# Editing a nanobody against otu1

The target was the putative ubiquitin thioesterase otu1 of *Schizosaccharomyces pombe*.

Target sequence: MSSLRLRLKYENQSAVETVEANATVGSFLDLVAAKFSLPRNSIALKFGFPPQDIPLVNSDVPLSTLVSSGQQILVLKNAATSFSTNEPAKPPIPNAATKPTFPPQTEISNPPAVSHQSKNTSQDPPYVSTPIGDIALRVMPDDNSCLFRALSKPLGFSPYELREIVANQVLSNPDIYSTAILGKPSIEYASWIRKETSWGGYIELSILSSHFGVEICSVDVKTGRVDSYNPQPATGQRTYIVYSGIHYDLAALAAVLWDTDVDVVLFDASDVTITPYVQQLASLLKNMHYYTDTASFSIRCTICGTGLVGEKDATAHALATGHTQFGEY

Starting nanobody, numbered sequentially along the chain: DVQLVESGGGLVQPGGSLRLSCAASGFTFSHYGVGWFRQAPGKEREFIGAISGGGSSTYYAVSEKGRFTISRDNSKNTLYLQMNSLRPEDTAVYYCAADFGTSYEWRSPTAYDYWGQGTLVTVSS

In silico complex, binder last:
Amino acid sequence: MSSLRLRLKYENQSAVETVEANATVGSFLDLVAAKFSLPRNSIALKFGFPPQDIPLVNSDVPLSTLVSSGQQILVLKNAATSFSTNEPAKPPIPNAATKPTFPPQTEISNPPAVSHQSKNTSQDPPYVSTPIGDIALRVMPDDNSCLFRALSKPLGFSPYELREIVANQVLSNPDIYSTAILGKPSIEYASWIRKETSWGGYIELSILSSHFGVEICSVDVKTGRVDSYNPQPATGQRTYIVYSGIHYDLAALAAVLWDTDVDVVLFDASDVTITPYVQQLASLLKNMHYYTDTASFSIRCTICGTGLVGEKDATAHALATGHTQFGEY
Amino acid sequence: DVQLVESGGGLVQPGGSLRLSCAASGFTFSHYGVGWFRQAPGKEREFIGAISGGGSSTYYAVSEKGRFTISRDNSKNTLYLQMNSLRPEDTAVYYCAADFGTSYEWRSPTAYDYWGQGTLVTVSS
């Protein structure tokens, strides 16, 4: 039986819906109206890039003639007036400790596993097939915010917001985040971690884990070691990041390999089967040499995080990139 | 409300240069990453490049081969695309886009929540 899997996006809400291949535009519009509690006549639907209107006037047209499975459908409220005008572009500056909010998954099916290794340029990511589906690597941009980018989806906040949460926790709890722990006064540390050029590490992972109540497991590509950051109090949820020596990426259960919006990135912390699956992904990545051997580095560029060996490497790096700030590894 | 408005498009001869601007309003521009995409007739949209909220990190599609430079001026809430050595195959509608959410895929159009209406660039002799 054929079906369409579509990602619906309404303001900051997202949902995956599976509809029959013969579903009409009219029947789909009814489903969307019910899902988001919108008046049917107030809804506009767009798809593709640039976003193009789905024609709603011919409600008997099969939806499959207009869109393809795996596409995102933007749901807009365009009737009357601006009554839905909490600007969806403003992420809240909320008390984030009180809710990790992710849209519920309505249905997930496992695609046939076709394993191949891909990098960048919209090819399939590295993944392993497991009894629960594909555990895939979601590669973060290679910049100093990669830790925060990897955690943005599981924790529900942008990299900027995560840095602010860390800074505020450091400032609010100086007896815990002392100069002895931080290596500098808490005020200086907070100012430092707010900068996009500052690379996050174990201090940030510990703070974010406790703040959100989410266990963060960092799986090292080179060694397979799992470092767990255990929150107090705990929500019973766990997320996995993949550490390659100078870079963090996210491990996800990918319902659709090319569509990160439907990833499962939070797991039941009591499920003992997930960690071995992520370790299988790490083993694949190790065989691909997807790691940097940090044991041989003596310095690190504090702007981009690149590991360097000695003054000659640092000089070459500065000439090539213009980055001139270095720290010990 | 969030708005992104591209400008600076037009007709240019091969080998020429053009600077596109994207004026942003309705949000704190410096907090969010922004990017440039283009769509040639009959083709899918193509990632050009992105820049972090503070401007410290830039990413470019491999195919642009160093001809394009992305920059931002947060004091003016403006994103820029400098295009040099233009070719007829650069003819496209150029879009700016903002990533406000929890997306980690800068190269994918689905990672971007808000889009400009686009500005047409035509490269022909």
């Amino acid at each position: 039986m054929s079906s369409l899997r579509l990602r619906l996006k309404y303001e900051n809400q997202s949902a995956v819906e599976t509809v029959e291949a013969n579903a009409t535009v009219g029947s789909f519009l009814d489903l969307v109206a019910a899902k988001f509690s919108l008046p049917r006549n107030s809804i506009a639907l767009k798809f593709g890039f640039p976003p193009q209107d789905i024609p709603l006037v011919n409600s008997d047209v099969p939806l499959s003639t207009l869109v393809s499975s795996g596409q995102q459908i933007l749901v807009l409220k365009n009737a009357a007036t601006s009554f839905s005008t909490n600007e969806p572009a403003k992420p809240p500056i909320p008390n984030a400790a009180t809710k990790p909010t992710f849209p519920p998954q309505t249905e997930i099916s496992n695609p046939p596993a076709v394993s191949h290794q891909s990098k960048n340029t919209s090819q399939d990511p590295p993944y392993v097939s497991t009894p629960i589906g594909d555990i895939a690597l979601r590669v973060m941009p290679d910049d100093n915010s990669c830790l925060f980018r990897a955690l943005s989806k599981p924790l529900g906040f942008s990299p900027y917001e995560l840095r602010e949460i860390v800074a505020n926790q450091v400032l609010s709890n100086p007896d815990i985040y002392s100069t002895a722990i931080l290596g500098k006064p808490s005020i200086e540390y907070a100012s430092w971690i707010r900068k996009e050029t500052s690379w996050g590490g174990y201090i940030e992972l510990s703070i974010l884990s406790s703040h959100f109540g989410v266990e963060i497991c960092s799986v090292d590509v080179k060694t397979g070691r799992v470092d767990s950051y255990n929150p107090q109090p705990a929500t019973g949820q766990r997320t996995y990041i993949v550490y390659s020596g100078i870079h963090y990426d996210l491990a996800a259960l990918a319902a659709v390999l090319w569509d990160t919006d439907v990833d499962v990135v939070l797991f039941d912390a009591s499920d003992v089967t997930i960690t071995p699956y992520v370790q299988q992904l790490a083993s694949l990545l190790k065989n691909m040499h997807y790691y940097t051997d940090t044991a041989s580095f003596s310095i690190r560029c504090t702007i981009c995080g690149t590991g360097l060996v000695g003054e000659k490497d640092a000089t070459a790096h500065a000439l090539a990139t213009g980055h001139t700030q270095f720290g010990e590894y | 409300d969030v708005q992104l408005v591209e400008s600076g498009g037009g007709l240019v001869q091969p080998g020429g240069s053009l600077r596109l601007s994207c004026a942003a309003s309705g949000f704190t521009f410096s907090h969010y990453g922004v990017g440039w995409f283009r769509q040639a007739p009959g083709k899918e949209r193509e990632f050009i490049g992105a820049i972090s909220g503070g401007g410290s990190s830039t990413y470019y599609a491999v195919s642009e081969k160093g001809r394009f430079t992305i920059s931002r001026d947060n004091s003016k809430n403006t994103l820029y695309l400098q295009m040099n050595s233009l070719r007829p195959e650069d003819t496209a509608v150029y879009y700016c886009a903002a990533d406000f959410g929890t997306s980690y895929e800068w190269r994918s159009p689905t990672a971007y929540d808000y889009w400009g209406q686009g500005t047409l660039v035509t490269v022909s002799s």

All structures and binding effects described here were computed, not measured.

## Trial 1: D99E + R107Y

D99E + R107Y, both in the binder's CDR3, left the prediction as poor as before. Neither the starting nanobody nor the variant could be placed reliably on the target, so there were no contacts to compare. The starting design remained the template, the best design so far and the basis for the next edits.

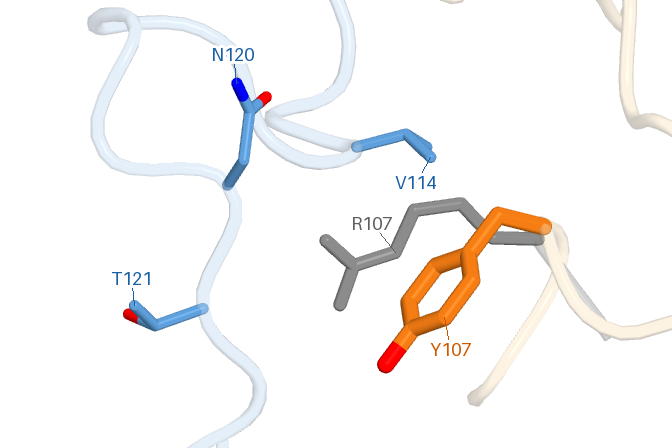
R107Y near target V114, N120 and T121, with the old side chain gray, the new one orange and target residues blue. Throughout, dashed lines are the polar contacts of just the one model drawn; the text goes by what most predictions agree on, which may be fewer bonds.

## Trial 2: H31Y + T110R

H31Y + T110R, in CDR1 and CDR3 respectively, brought no predicted change. The nanobody still lacked a well-defined position on otu1, and both edits were dropped.

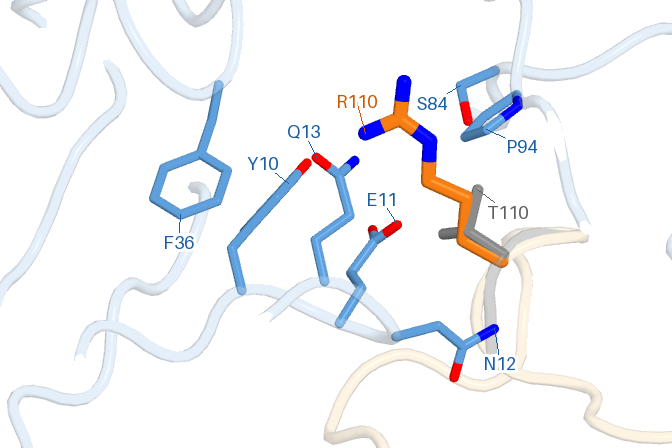
T110R near target Y10, E11, N12 and Q13, with the old binder overlaid on the new pose.

## Trial 3: G53Y

G53Y, in CDR2, was predicted to improve binding greatly. The nanobody now took up a definite pose, with the new tyrosine lying against target Y160 and E196 and hydrogen-bonding to target R163. Glycine had offered no side chain, whereas a broad ring with a polar tip probably anchored the loop on this partly aromatic, partly charged patch. The variant became the template.

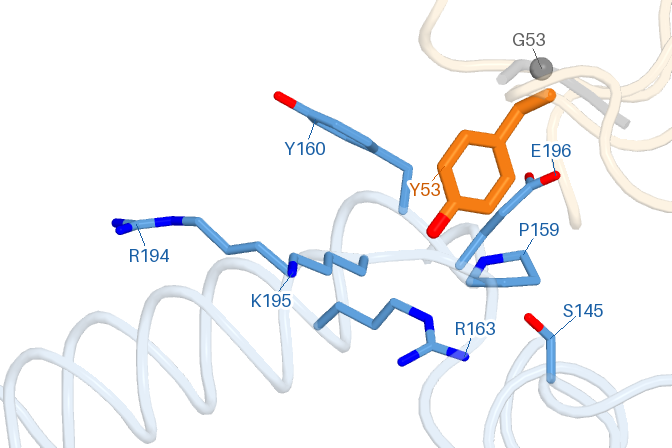
G53Y with target P159, Y160, R163 and E196.

## Trial 4: Y53H + D99Q + Y104M

Y53H + D99Q + Y104M produced a large predicted loss and was discarded. No reliable pose survived. In the template, besides the contacts of binder Y53, D99 in CDR3 had formed a salt bridge with target R149. Binder Y104 had nestled among target R138, M140, K153, L250 and T260 while hydrogen-bonding to target D263. Histidine is smaller than tyrosine, glutamine is uncharged, and methionine lacks both ring and hydroxyl, so any of the three could have contributed.

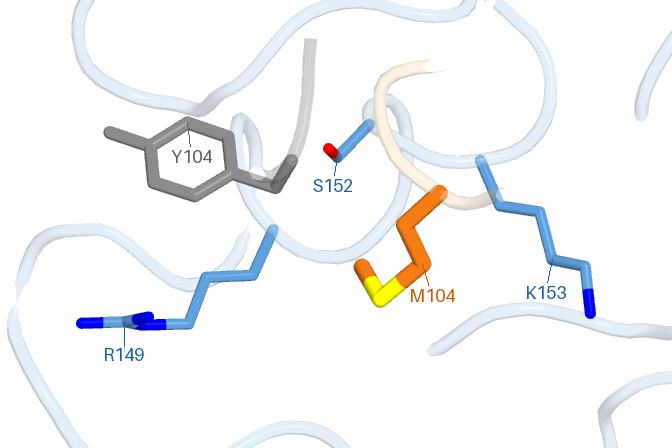
Y104M near target R149, S152 and K153, with the old binder overlaid on the new pose.

## Trial 5: G33D + S57Y + W106F + T110R

G33D + S57Y + W106F + T110R came out ahead in the prediction and became the template. The pose shifted, and D33 in CDR1 replaced binder D99 as the salt-bridge partner of target R149. In CDR2, where serine had only grazed target D143, Y57 rested against target D143, E196 and T197. Binder R110 turned a marginal contact with target D261 into salt bridges with both D259 and D261, while binder F106 kept the contact with target P141.

Elsewhere, binder Y53 reached target P159, and binder E105 gained a hydrogen bond to target T260. Complementary charges and a broader contact surface plausibly explained the gain, although no single edit could be credited.

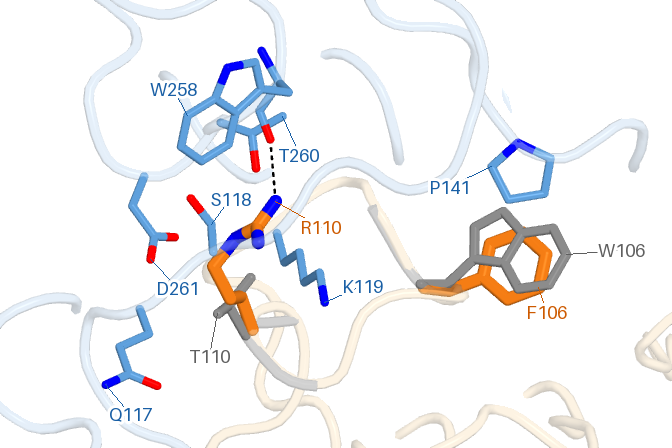
T110R and W106F near target P141, W258, T260 and D261, with the old binder overlaid on the new pose.

## Trial 6: G54E + V62D + E64V

The predicted effect of G54E + V62D + E64V was about neutral, and the template stayed. In CDR2, E54 kept the glycine's backbone hydrogen bond to target E196, leaned against that residue and added a bond to its backbone. It also brought two negative charges close together, which may have offset part of the benefit. Framework positions 62 and 64 made no lasting contact. As the pose moved, binder V2 met target S69 and G70, while binder E105 and R110 lost their packing against target T260 and D261, respectively.

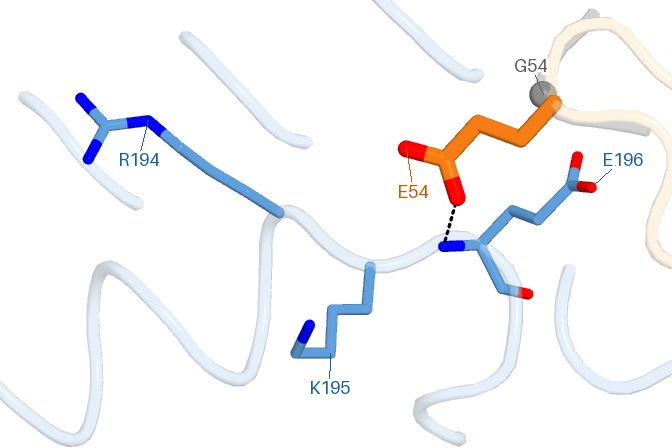
G54E near target R194, K195 and E196, with the old binder overlaid on the new pose.

## Trial 7: G54E + V62D + F100R

G54E + V62D + F100R gave a predicted gain, and all three edits were carried forward. Binder E54 engaged target E196 as in trial 6, and binder D62 brushed target S118. In CDR3, F100 had lain against target I108, whereas R100 only skimmed target S158. In the adjusted pose, binder T102 met target F157, and binder Y53 left target P159.

This variant differed from that of trial 6 in carrying R100 and retaining E64, so the advantage presumably lay in one or both. The arginine's faint contact did not explain it.

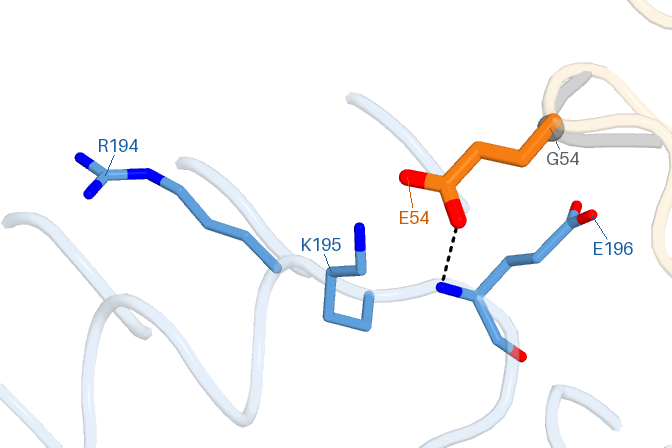
G54E with target R194, K195 and E196, the old binder superimposed on the new pose.

## Trial 8: E64V + F106W

E64V + F106W came out slightly behind in the prediction and was not kept. The restored tryptophan touched target Q105 as well as P141, while binder position 64 stayed out of steady contact. A shift in pose brought binder Y59 and K65 against target Q105 and P104, but also put binder E105 near target D261. Repulsion between those two acidic residues may have outweighed the added contacts.

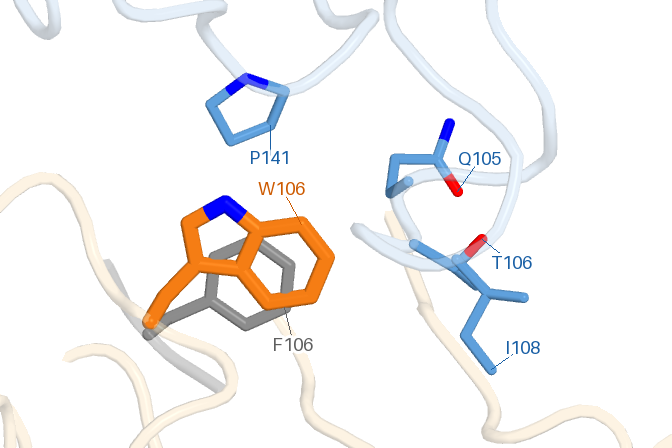
F106W with target Q105, T106, I108 and P141.

## Trial 9: A98K + F106W

For A98K + F106W, both in CDR3, the predicted effect was slightly positive, and the variant became the template. Neither alanine nor lysine at binder position 98 held a target contact, and tryptophan sat against target P141 as phenylalanine had. The pose shifted, adding a contact between binder T102 and target G156. Since F106W had also been part of a slight loss, tryptophan was not evidently the cause, and the benefit may have come indirectly from how the loop sat.

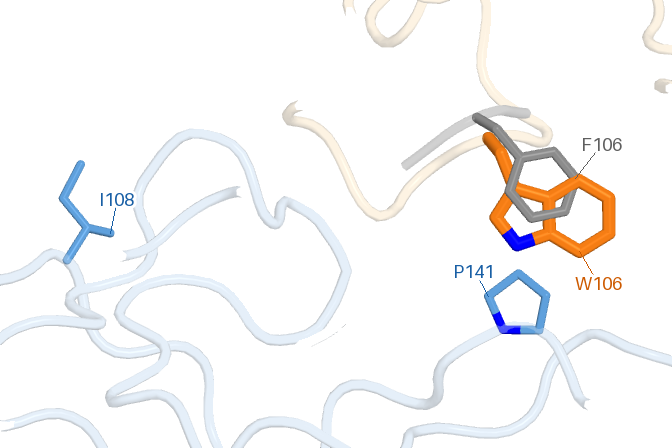
F106W with target I108 and P141.

## Trial 10: Y104W + W106V

Y104W + W106V left predicted binding essentially unchanged, so the template was retained. Binder W104 lay among the same five target residues as the tyrosine but lacked its hydrogen bond to target D263, and binder V106 still reached target P141. With a change in pose, binder T58, Y60 and K65 met target S68, T65 and L66, while binder Y53 lost its hydrogen bond to target R163. Another aromatic ring at 104 and a smaller nonpolar group at 106 seemed tolerable, though the new contacts may have masked a cost.

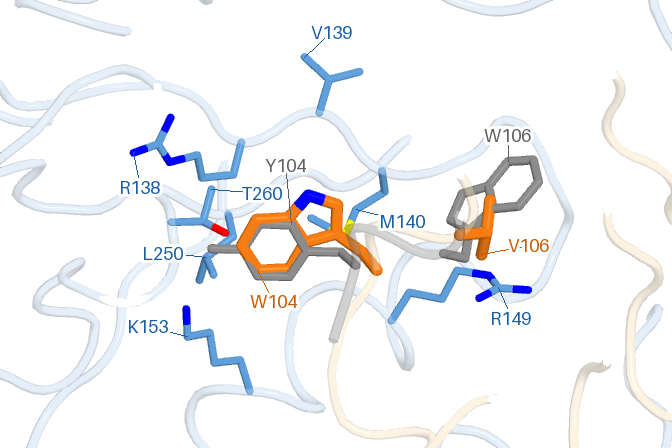
Y104W and W106V with target R138, M140, K153, L250 and T260.

## Trial 11: S56R + Y59L

S56R + Y59L, both in CDR2, was predicted to impair binding severely and was rejected. Binder R56 reached target T197 and the backbone of target A320, but gave up the serine's side-chain hydrogen bond to target E196. Binder Y59 had rested on target P141 and hydrogen-bonded to target D143, and leucine did neither.

The pose also moved, costing binder Y53 and E54 a hydrogen bond each to target E196, and binder Y57 its bond to the backbone of target N144. The pair apparently disturbed the loop's whole polar network, although their separate shares were unknown.

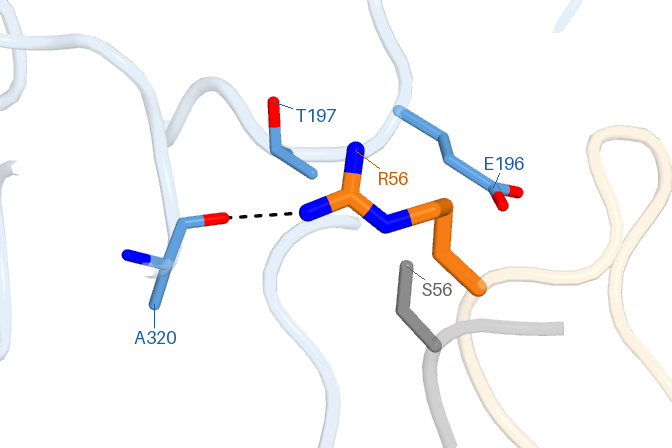
S56R with target E196, T197 and A320.

## Trial 12: E54G + E64V + W106F

A slight predicted loss followed E54G + E64V + W106F, leaving the template in place. Binder G54 kept its backbone hydrogen bond to target E196 but lost the glutamate's other contacts there, and binder Y53 lost its backbone bond to the same residue as the pose shifted. Contacts at binder positions 64 and 106 were unchanged. Removing the like-charge pairing apparently did not make up for a looser fit around target E196.

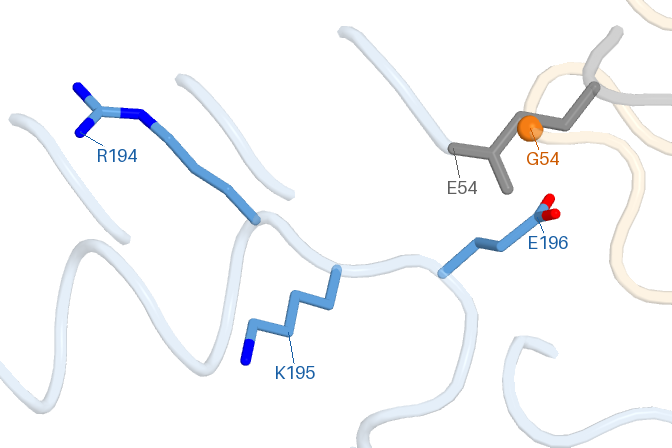
E54G with target R194, K195 and E196.

## Trial 13: E54G + K65Q + W106F

E54G + K65Q + W106F had a slightly negative predicted effect and was set aside. Framework position 65 made no persistent contact with either side chain, and binder F106 stayed on target P141. Binder positions 53 and 54 lost the same contacts with target E196 as in trial 12. The recurrence with a different framework edit pointed toward the shared edits, and the contacts toward E54G.

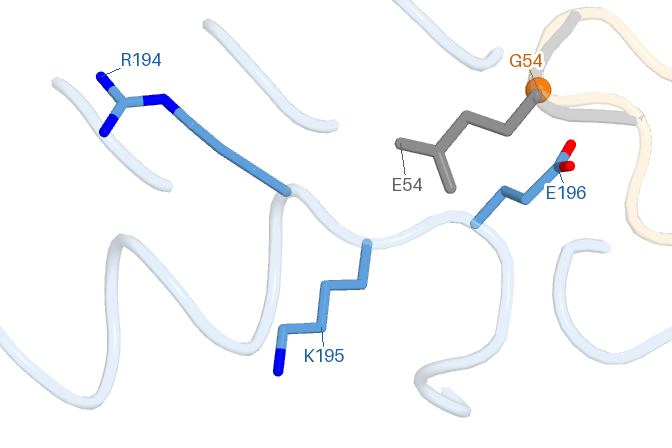
E54G beside target R194, K195 and E196.

## Trial 14: E64V + W106F

E64V + W106F came out about level in the prediction and did not replace the template. Binder position 64 again had no steady partner, and either ring at 106 met target P141. The variant of trial 12 differed from this one only by E54G, which supported a small advantage for glutamate at binder position 54 in this setting.

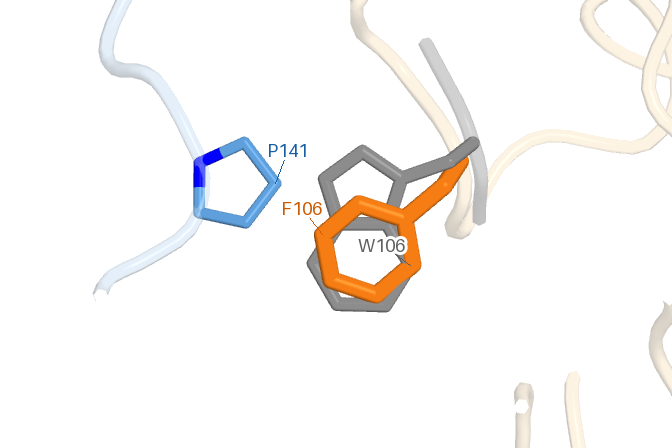
W106F with target P141.

## The resulting design and what the target favored

The best design was that of trial 9, which came out far ahead of the start in the prediction and had a confidently modelled interface. It carried G33D + G53Y + G54E + S57Y + V62D + A98K + F100R + T110R, with position 106 back at its original tryptophan.

Final sequence: DVQLVESGGGLVQPGGSLRLSCAASGFTFSHYDVGWFRQAPGKEREFIGAISYEGSYTYYADSEKGRFTISRDNSKNTLYLQMNSLRPEDTAVYYCAKDRGTSYEWRSPRAYDYWGQGTLVTVSS

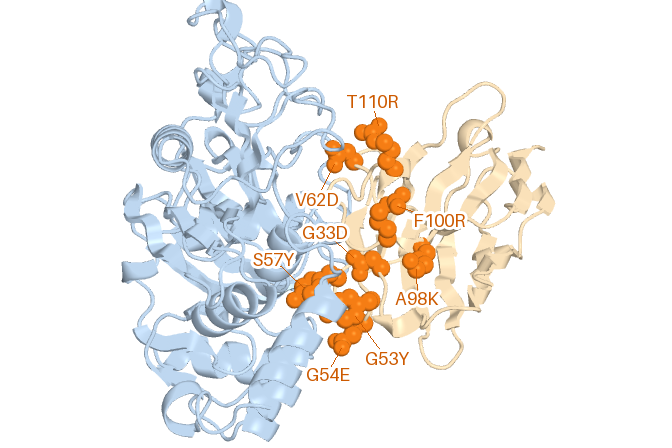
The final complex, with the target pale blue, the binder pale orange and side chains that differ from the start as orange spheres.

The predictions favored a CDR2 that surrounded target E196 with hydrogen bonds, from the binder's backbone at positions 53 to 56 and from its small hydroxyl residues S52 and S56. Tyrosine at binder position 53, facing target Y160 and R163, was the only edit to give a large predicted gain alone. Glutamate was slightly preferred to glycine at 54 despite its charge. Binder Y57 and Y59 extended this surface over target T197, D143 and P141, and binder H31 added a hydrogen bond to target Y160.

In CDR3, the favored designs placed a large aromatic residue at 104, against target M140, L250 and their neighbors, and a nonpolar residue of less critical size at 106, against target P141. Binder T102 lay along target S152, G156 and F157. These designs also matched charges, with binder D33 facing target R149 and binder R110 facing target D259 and D261, although neither edit was tested alone.

The predictions argued most strongly against two combinations: replacing binder Y53 and Y104 while neutralizing D99, and pairing a long, charged residue at binder position 56 with removal of the tyrosine at 59. Edits at framework positions 64 and 65 showed no sign of helping.